# Reading Mutations at the Interface of a DUF615 Minibinder

The target is a DUF615 domain-containing protein from a Pseudomonadota bacterium.

Target sequence: MTENISRTQQKRQAKGIEELSHELTELPPADLARLPCDDFLRTEIRLARQLKGGAKKRQIKHIAKELRHQSVDELLTFLAERKGSRLQKDRDTRQLEILRDQIIQDAIDCYNDRVDQFAYFTLESELPSLDHAAKLLPDLPKNEILRAAENFAATRKPNYSREIFRILKASADKKKFSNDHEE

Starting binder: SNKEEIEEIKEELKSIARKIASIEKDIQQEIQDSDDDEEIEKKSDILSFLFKIIQIIFLILEKLSQ

Predicted structure:
């Protein structure tokens, strides 16, 4: 089992989407033309390829912001198929990390909105990212994830981000076991 | 009148809540910029405390609006 690197570099929990965005800007033009994305996103990625230094970093963050609120499943599949099947474990782990990051971002957005409403904060509404994750992972314990995401948004303690990933991983492992032992 | 005093209290509480939220944003930025796990934990505890305070302010505002 490969240990995840800690700690000081992963503490912000948004690196998965930013790393994906950077990787998309490194695609050769032929691969970018075949990337399963809409024309708007493809143009934003192509723009980042033309930029350097701080401007490129800002464009990559802009792409990451766009990716926070949409499914990246087809993008990850495309990238994994380019690299070959030996990276299937890496693809599955990246998918779960990105799902975690999207759930956290939705929770942070809700948290930031509470002041404008002067309203007691709790995540009682459905999060689009959590609904997406639940479609991919049957029997996902949504309330446990909501409570961890709520606590992360309010305190930024990394243990809550790790808890979300652990819950997603457990559900993903259960799905894989069930598929292998049908009926 | 009591009604006018309640509205003044509500506005003061809103002002305090905005100041607390501003402090929260500063601490969140400091956490994002930090490489020190102990510093992050200390600041996260401060965020937890501020969160509890601002939540109480919002509950009071809700009650005063009934």
């Amino acid at each position: 089992m490969t240990e995840n690197i800690s700690r000081t570099q992963q503490k912000r929990q948004a690196k998965g989407i930013e790393e994906l965005s950077h990787e998309l800007t490194e695609l050769p033009p032929a691969d970018l033309a075949r990337l399963p994305c809409d024309d708007f996103l493809r143009t934003e990625i192509r723009l980042a390829r033309q930029l350097k230094g701080g401007a490129k970093k800002r464009q990559i963050k802009h792409i990451a912001k766009e990716l926070r609120h949409q499914s990246v499943d087809e993008l990850l599949t495309f990238l994994a198929e380019r690299k070959g099947s030996r990276l299937q474990k890496d693809r599955d782990t990246r998918q779960l990390e990105i799902l975690r990051d999207q759930i956290i971002q939705d929770a942070i957005d809700c948290y930031n909105d509470r002041v404008d409403q002067f309203a007691y904060f709790t995540l009682e509404s459905e999060l689009p990212s959590l609904d997406h994750a639940a479609k991919l992972l049957p029997d996902l314990p949504k309330n446990e994830i909501l409570r961890a995401a709520e606590n992360f948004a309010a305190t930024r303690k990394p243990n809550y981000s790790r808890e979300i990933f652990r819950i997603l991983k457990a559900s993903a492992d259960k799905k894989k076991f069930s598929n292998d032992h049908e009926e | 009148s009591n009604k006018e005093e309640i509205e003044e209290i509500k506005e003061e509480l809103k002002s305090i809540a905005r100041k607390i939220a501003s402090i929260e944003k500063d601490i969140q930025q400091e956490i994002q910029d930090s490489d020190d796990d102990e510093e992050i934990e200390k600041k996260s505890d401060i965020l937890s405390f501020l969160f509890k305070i601002i939540q109480i302010i919002f509950l009071i505002l809700e009650k005063l609006s009934q």

Nothing here is measured in the laboratory: all structures and all effects on binding are a model's predictions.

## S48→A

Making S48→A in the binder's second helix is expected to enhance affinity. Serine only grazes the target's T155, whereas alanine rests against it. Alanine favors helices and has no hydroxyl to bury, and either property may contribute. This candidate becomes the running best.

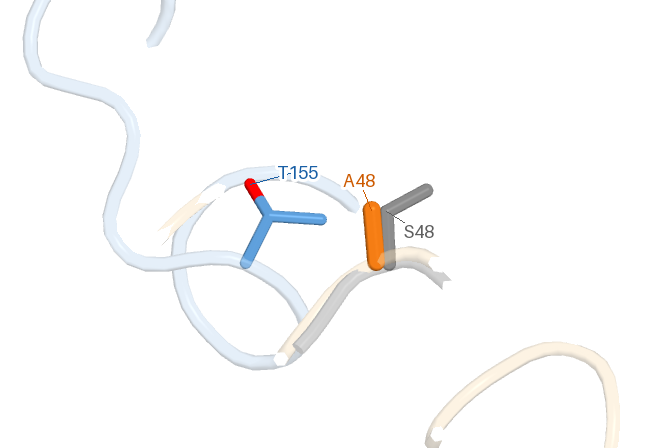
S48→A beside T155, with the old side chain gray, the new one orange and target residues blue. Dashes in these pictures mark polar contacts in a single prediction; the description keeps to bonds found in a majority of the models.

## F51→H and K52→N

With F51→H and K52→N together, predicted binding is stronger. In helix 2, F51 lies against the target's Y111, F121 and A154. Histidine gives up F121 but keeps the others and hydrogen-bonds to Y111. Neither residue at 52 holds a lasting target contact. A polar ring plausibly suits the tyrosine, though the mutations cannot be credited separately. Both carry forward.

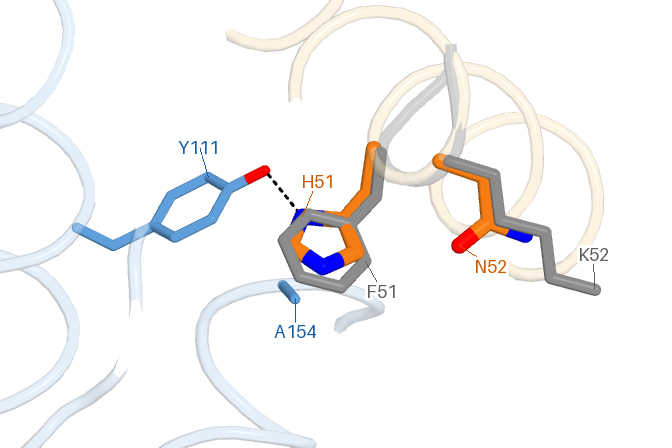
F51→H and K52→N with target Y111 and A154, the old binder superimposed on the new pose.

## L61→R

L61→R, late in helix 2, underperforms in silico. Leucine sits against the target's F118, which arginine hardly reaches. Binder F58 gains contact with target V115, but other contacts disappear, including the salt bridge from binder E24 to target R114. A long, charged side chain seems a poorer partner for this aromatic ring, and L61 stays.

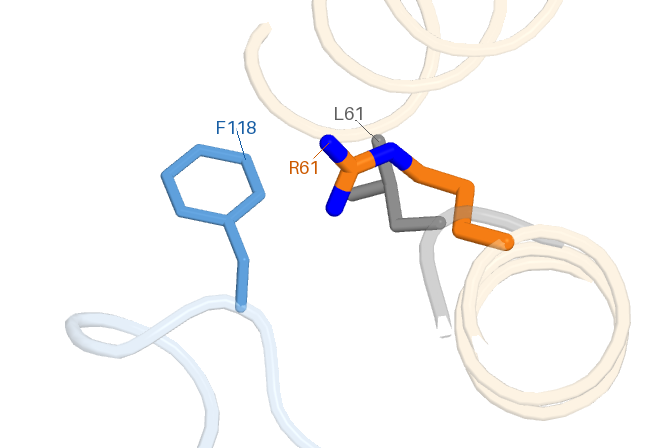
L61→R next to target F118.

## Q28→L

Predicted binding is much weaker with Q28→L in helix 1. Glutamine and leucine both lean on the target's R156, so the contacts do not explain the drop. A hydrophobic side chain may be ill suited beside that charged group. The running best keeps Q28.

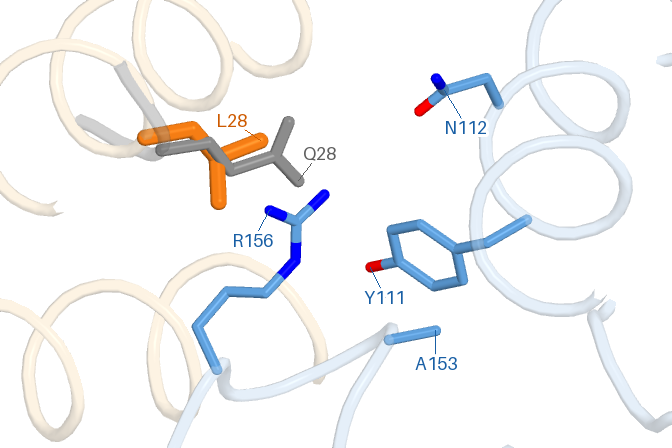
Q28→L among target Y111, N112, A153 and R156.

## E24→Q

The helix 1 mutation E24→Q is superior by the score. Glutamine preserves the hydrogen bond to the target's Y111 but gives up the salt bridge to R114. Target V115 also trades binder A21 for F58, and binder I54 leaves R114. The salt bridge appears dispensable, perhaps because a neutral amide is cheaper to shield from water than a carboxylate. Q24 joins the running best.

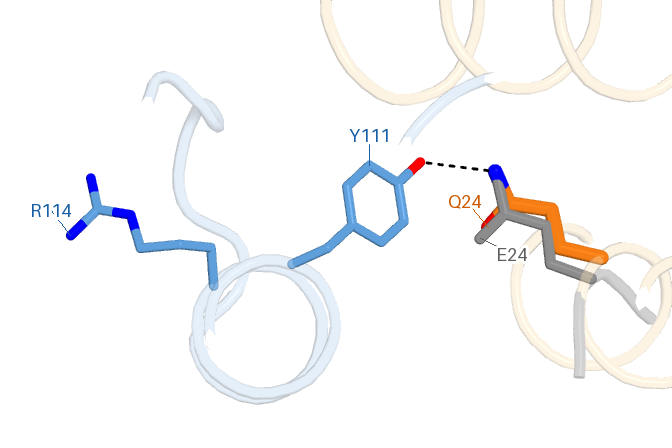
E24→Q with target Y111 and R114.

## I54→K and F58→L

Combining I54→K and F58→L in helix 2 is expected to reduce affinity sharply. Lysine, like isoleucine, only skims the target's Y111 and V115. Leucine retains phenylalanine's contacts with target F118, A119 and Y120 but misses V115, and binder Q55 no longer rests against target F121. The added charge, the lost ring or both could be responsible. Neither mutation is kept.

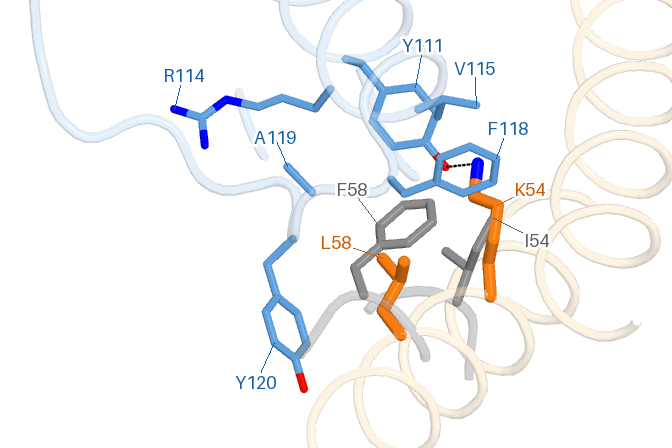
I54→K and F58→L facing target Y111, R114, V115, F118, A119 and Y120.

## Q24→T and D37→N

The candidate carrying Q24→T and D37→N is inferior by the score. Threonine, probably too short, loses the hydrogen bond to the target's Y111, and binder Q28 loses the one it now makes to target R156. At the start of helix 2, asparagine drops aspartate's faint contact with target R7. Position 24 is the likelier cause, but it is not isolated, and the pair is discarded.

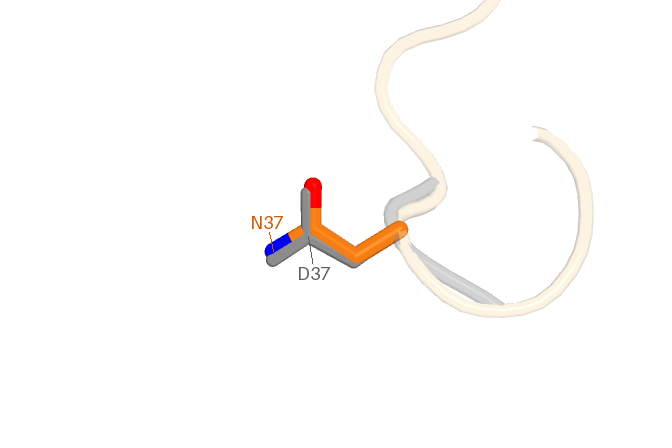
D37→N, with the old binder overlaid on the new pose and no target residue near enough to draw.

## I31→D and F58→Y

I31→D with F58→Y underperforms badly in silico. In helix 1, isoleucine brushes the target's R156, while aspartate finds no stable partner. Tyrosine keeps phenylalanine's contacts and adds a hydrogen bond to the backbone of target V115, which does not rescue the pair. Aspartate may weaken the helix, or the hydroxyl may be costly to bury. Both are left behind.

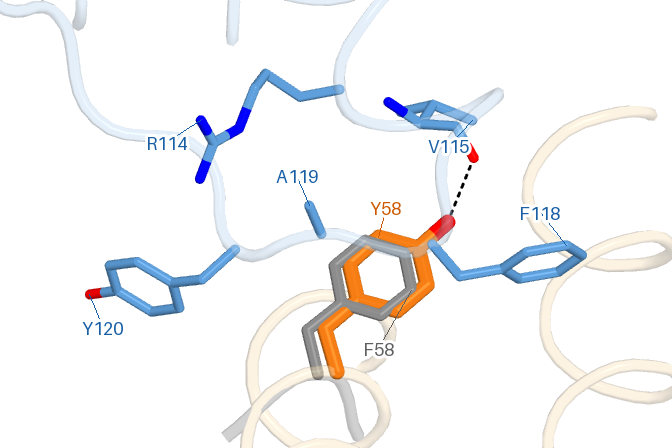
F58→Y against target R114, V115, F118, A119 and Y120.

## L59→M

L59→M leaves predicted binding about the same. Both side chains reach from helix 2 to the target's Y120, suggesting that either hydrophobic shape serves. The running best retains leucine.

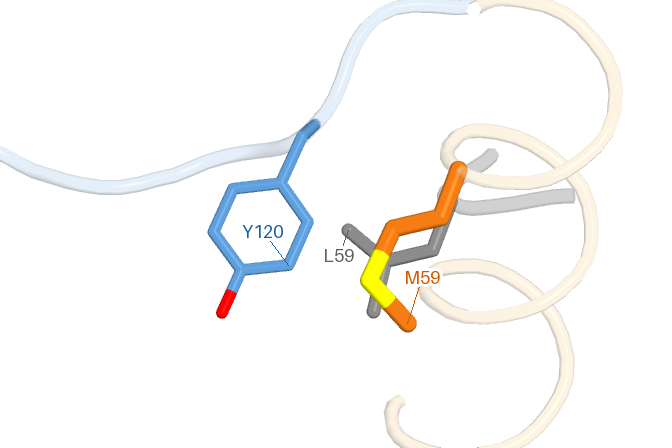
L59→M beside target Y120.

## Q28→S

Q28→S is expected neither to help nor to hurt. Serine stays against the target's R156 without glutamine's hydrogen bond, so that bond seems optional. Given leucine's poor showing on an earlier running best, polarity may matter more here than length. Q28 remains.

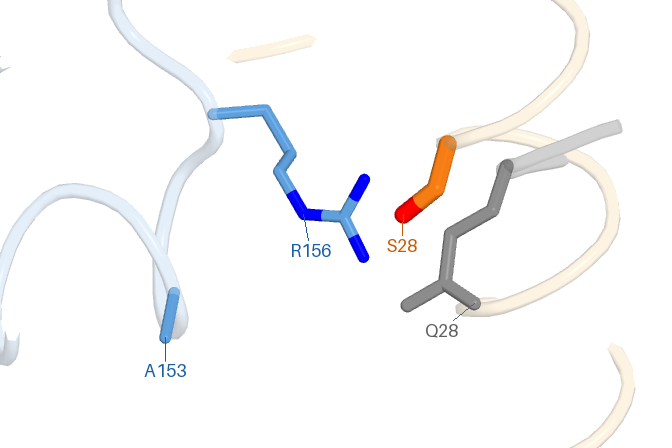
Q28→S near target A153 and R156.

## H51→K

H51→K is expected to hurt considerably. Lysine keeps the target's A154 but loses Y111 entirely. Binder Q28 and Q55 also lose their hydrogen bonds to the target, despite a new salt bridge from binder K25 to target D116. Since phenylalanine and histidine both lie against Y111, this site probably wants a ring. Histidine stays.

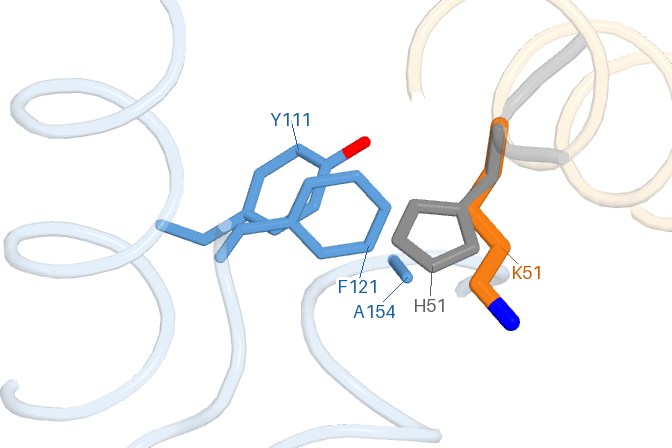
H51→K amid target Y111, F121 and A154.

## D35→N

D35→N, in the loop between the binder's helices, is level by the score. In the starting design, aspartate meets the target's T8 and K11, but by now neither it nor asparagine has a persistent contact. That may be why the charge matters little. The mutation is not adopted.

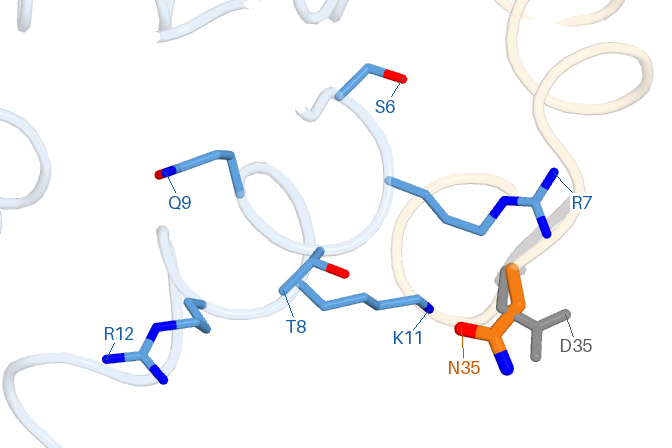
D35→N near target S6, R7, T8, Q9, K11 and R12.

## I54→R

Predicted binding is weaker with I54→R. Arginine replaces isoleucine's glancing contacts with a hydrogen bond to the target's Y111, but binder F58 loses target V115. Together with the earlier candidate containing K54, this suggests that a long, positive side chain fits poorly here, possibly because target R114 is nearby. I54 is retained.

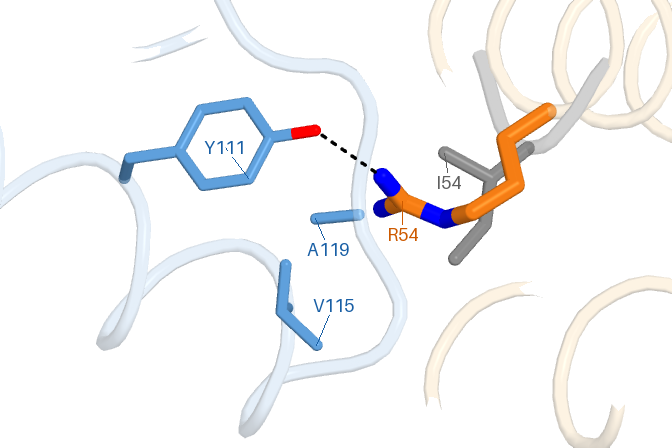
I54→R with target Y111, V115 and A119.

## A17→M

A17→M in helix 1 is expected to reduce affinity greatly. Both residues contact the target's F118. With methionine, binder F58 loses target V115, although binder K25 and H51 gain contacts. The extra bulk may crowd F118 and unsettle the surrounding fit. The running best keeps alanine.

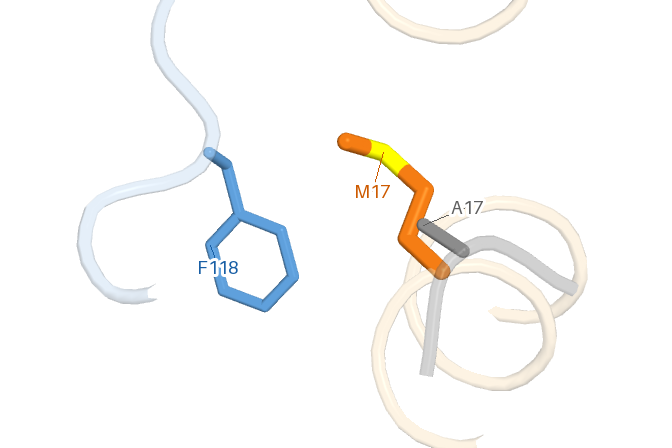
A17→M against target F118.

## D35→F

In silico, D35→F performs on a par with the running best. Phenylalanine reaches the target's Q9, where aspartate has no regular partner, but this peripheral contact apparently adds little. D35 stays.

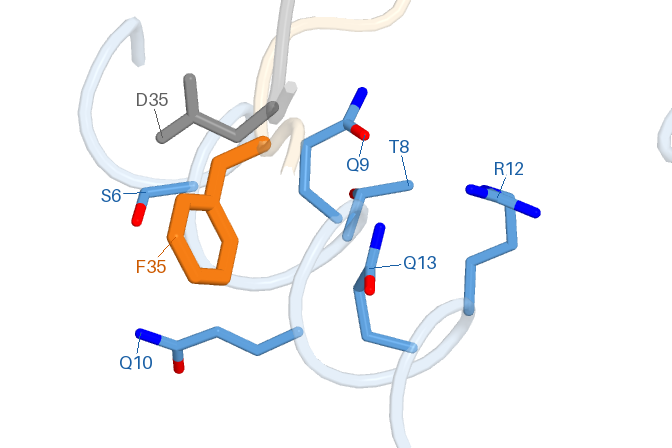
D35→F near target S6, T8, Q9, Q10, R12 and Q13.

## D45→T and Q55→V

The helix 2 pair D45→T and Q55→V is expected to hurt. Threonine forfeits the salt bridge to the target's K157. Valine still touches target Y120 and F121 but cannot make glutamine's hydrogen bond to the F121 backbone. Binder F58 and L59 also lose target A119 and Y120, respectively. Either polar loss could matter, and neither mutation carries forward.

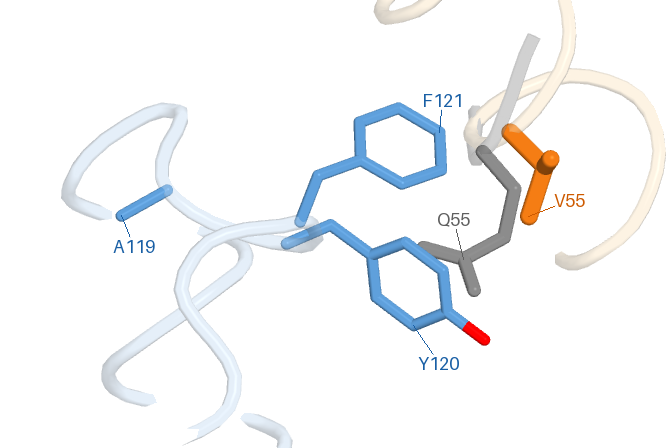
Q55→V beside target A119, Y120 and F121.

## Q32→W and L61→A

Q32→W with L61→A is far inferior by the score. In helix 1, tryptophan reaches the target's R68 and I108, where glutamine has no consistent contact. Alanine, like leucine, touches target F118. However, the binder settles differently: its S44 and L47 lose target T155, and its R18 leaves F118. The bulky ring may displace it, or alanine may support it too little. The running best is unchanged.

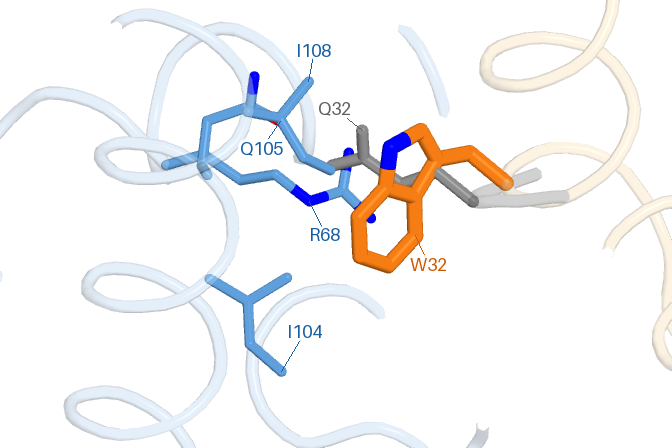
Q32→W with target R68, I104, Q105 and I108, the old binder aligned to the new pose.

## D37→Y

No appreciable change in affinity is expected from D37→Y. Aspartate's slight contact with the target's R7 vanishes, and tyrosine establishes none. This tolerance points toward, without proving, Q24→T as the cause of the earlier pair's decline. D37 is kept.

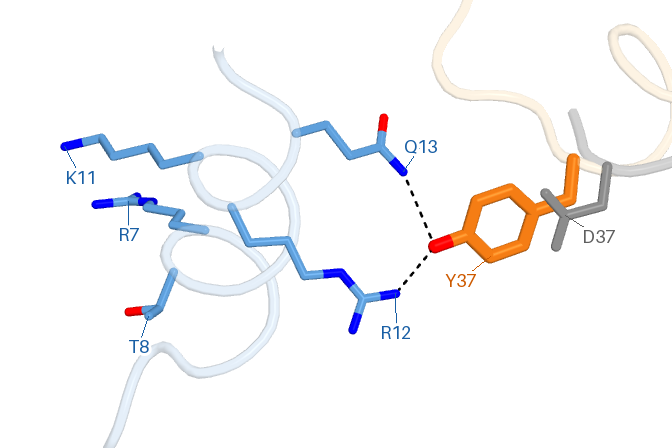
D37→Y near target R7, T8, K11, R12 and Q13.

## The final design

The overall best carries E24→Q, S48→A, F51→H and K52→N. Its predicted binding is much stronger than the starting binder's, and its interface is modelled with confidence.

Final binder: SNKEEIEEIKEELKSIARKIASIQKDIQQEIQDSDDDEEIEKKSDILAFLHNIIQIIFLILEKLSQ

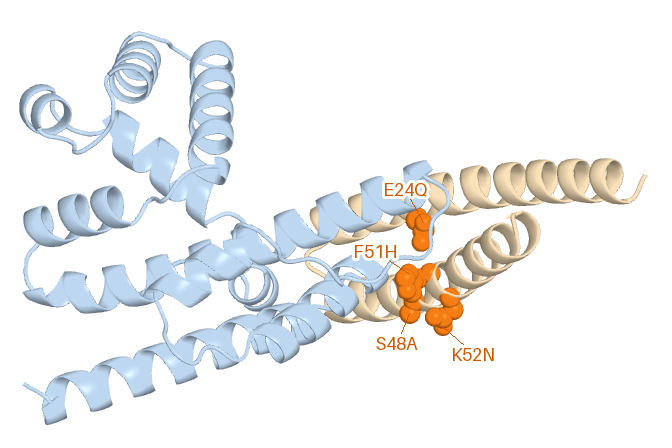
The final complex, with the target pale blue, the binder pale orange and the changed side chains as orange spheres.

## What this target wants

Around the target's F118 to F121 loop, the predictions favor close, largely nonpolar packing. Binder K14, A17, R18, F58 and L61 surround F118, with a small residue preferred at 17 and leucine at 61. Position 59 accepts leucine or methionine against target Y120. F58 is worth retaining, as is Q55 with its hydrogen bond to the target's backbone, though both are changed only in paired mutations.

At target Y111, the predictions favor neutral hydrogen-bonding partners: glutamine at binder position 24 and a histidine ring at 51, with isoleucine nearby at 54.

Along target T155 to P158, they favor alanine at binder position 48 and a polar residue at 28. Binder I40 and L47 supply packing there, S44 hydrogen-bonds to the target's backbone, and D45 pairs with target K157.

The predictions argue against positive charge at binder positions 51, 54 and 61, bulk at 17 and leucine at 28, while positions 35 and 37 offer little to gain. A new hydrogen bond or aromatic contact is no guarantee of stronger predicted binding, so each should be judged by what happens to the rest of the interface.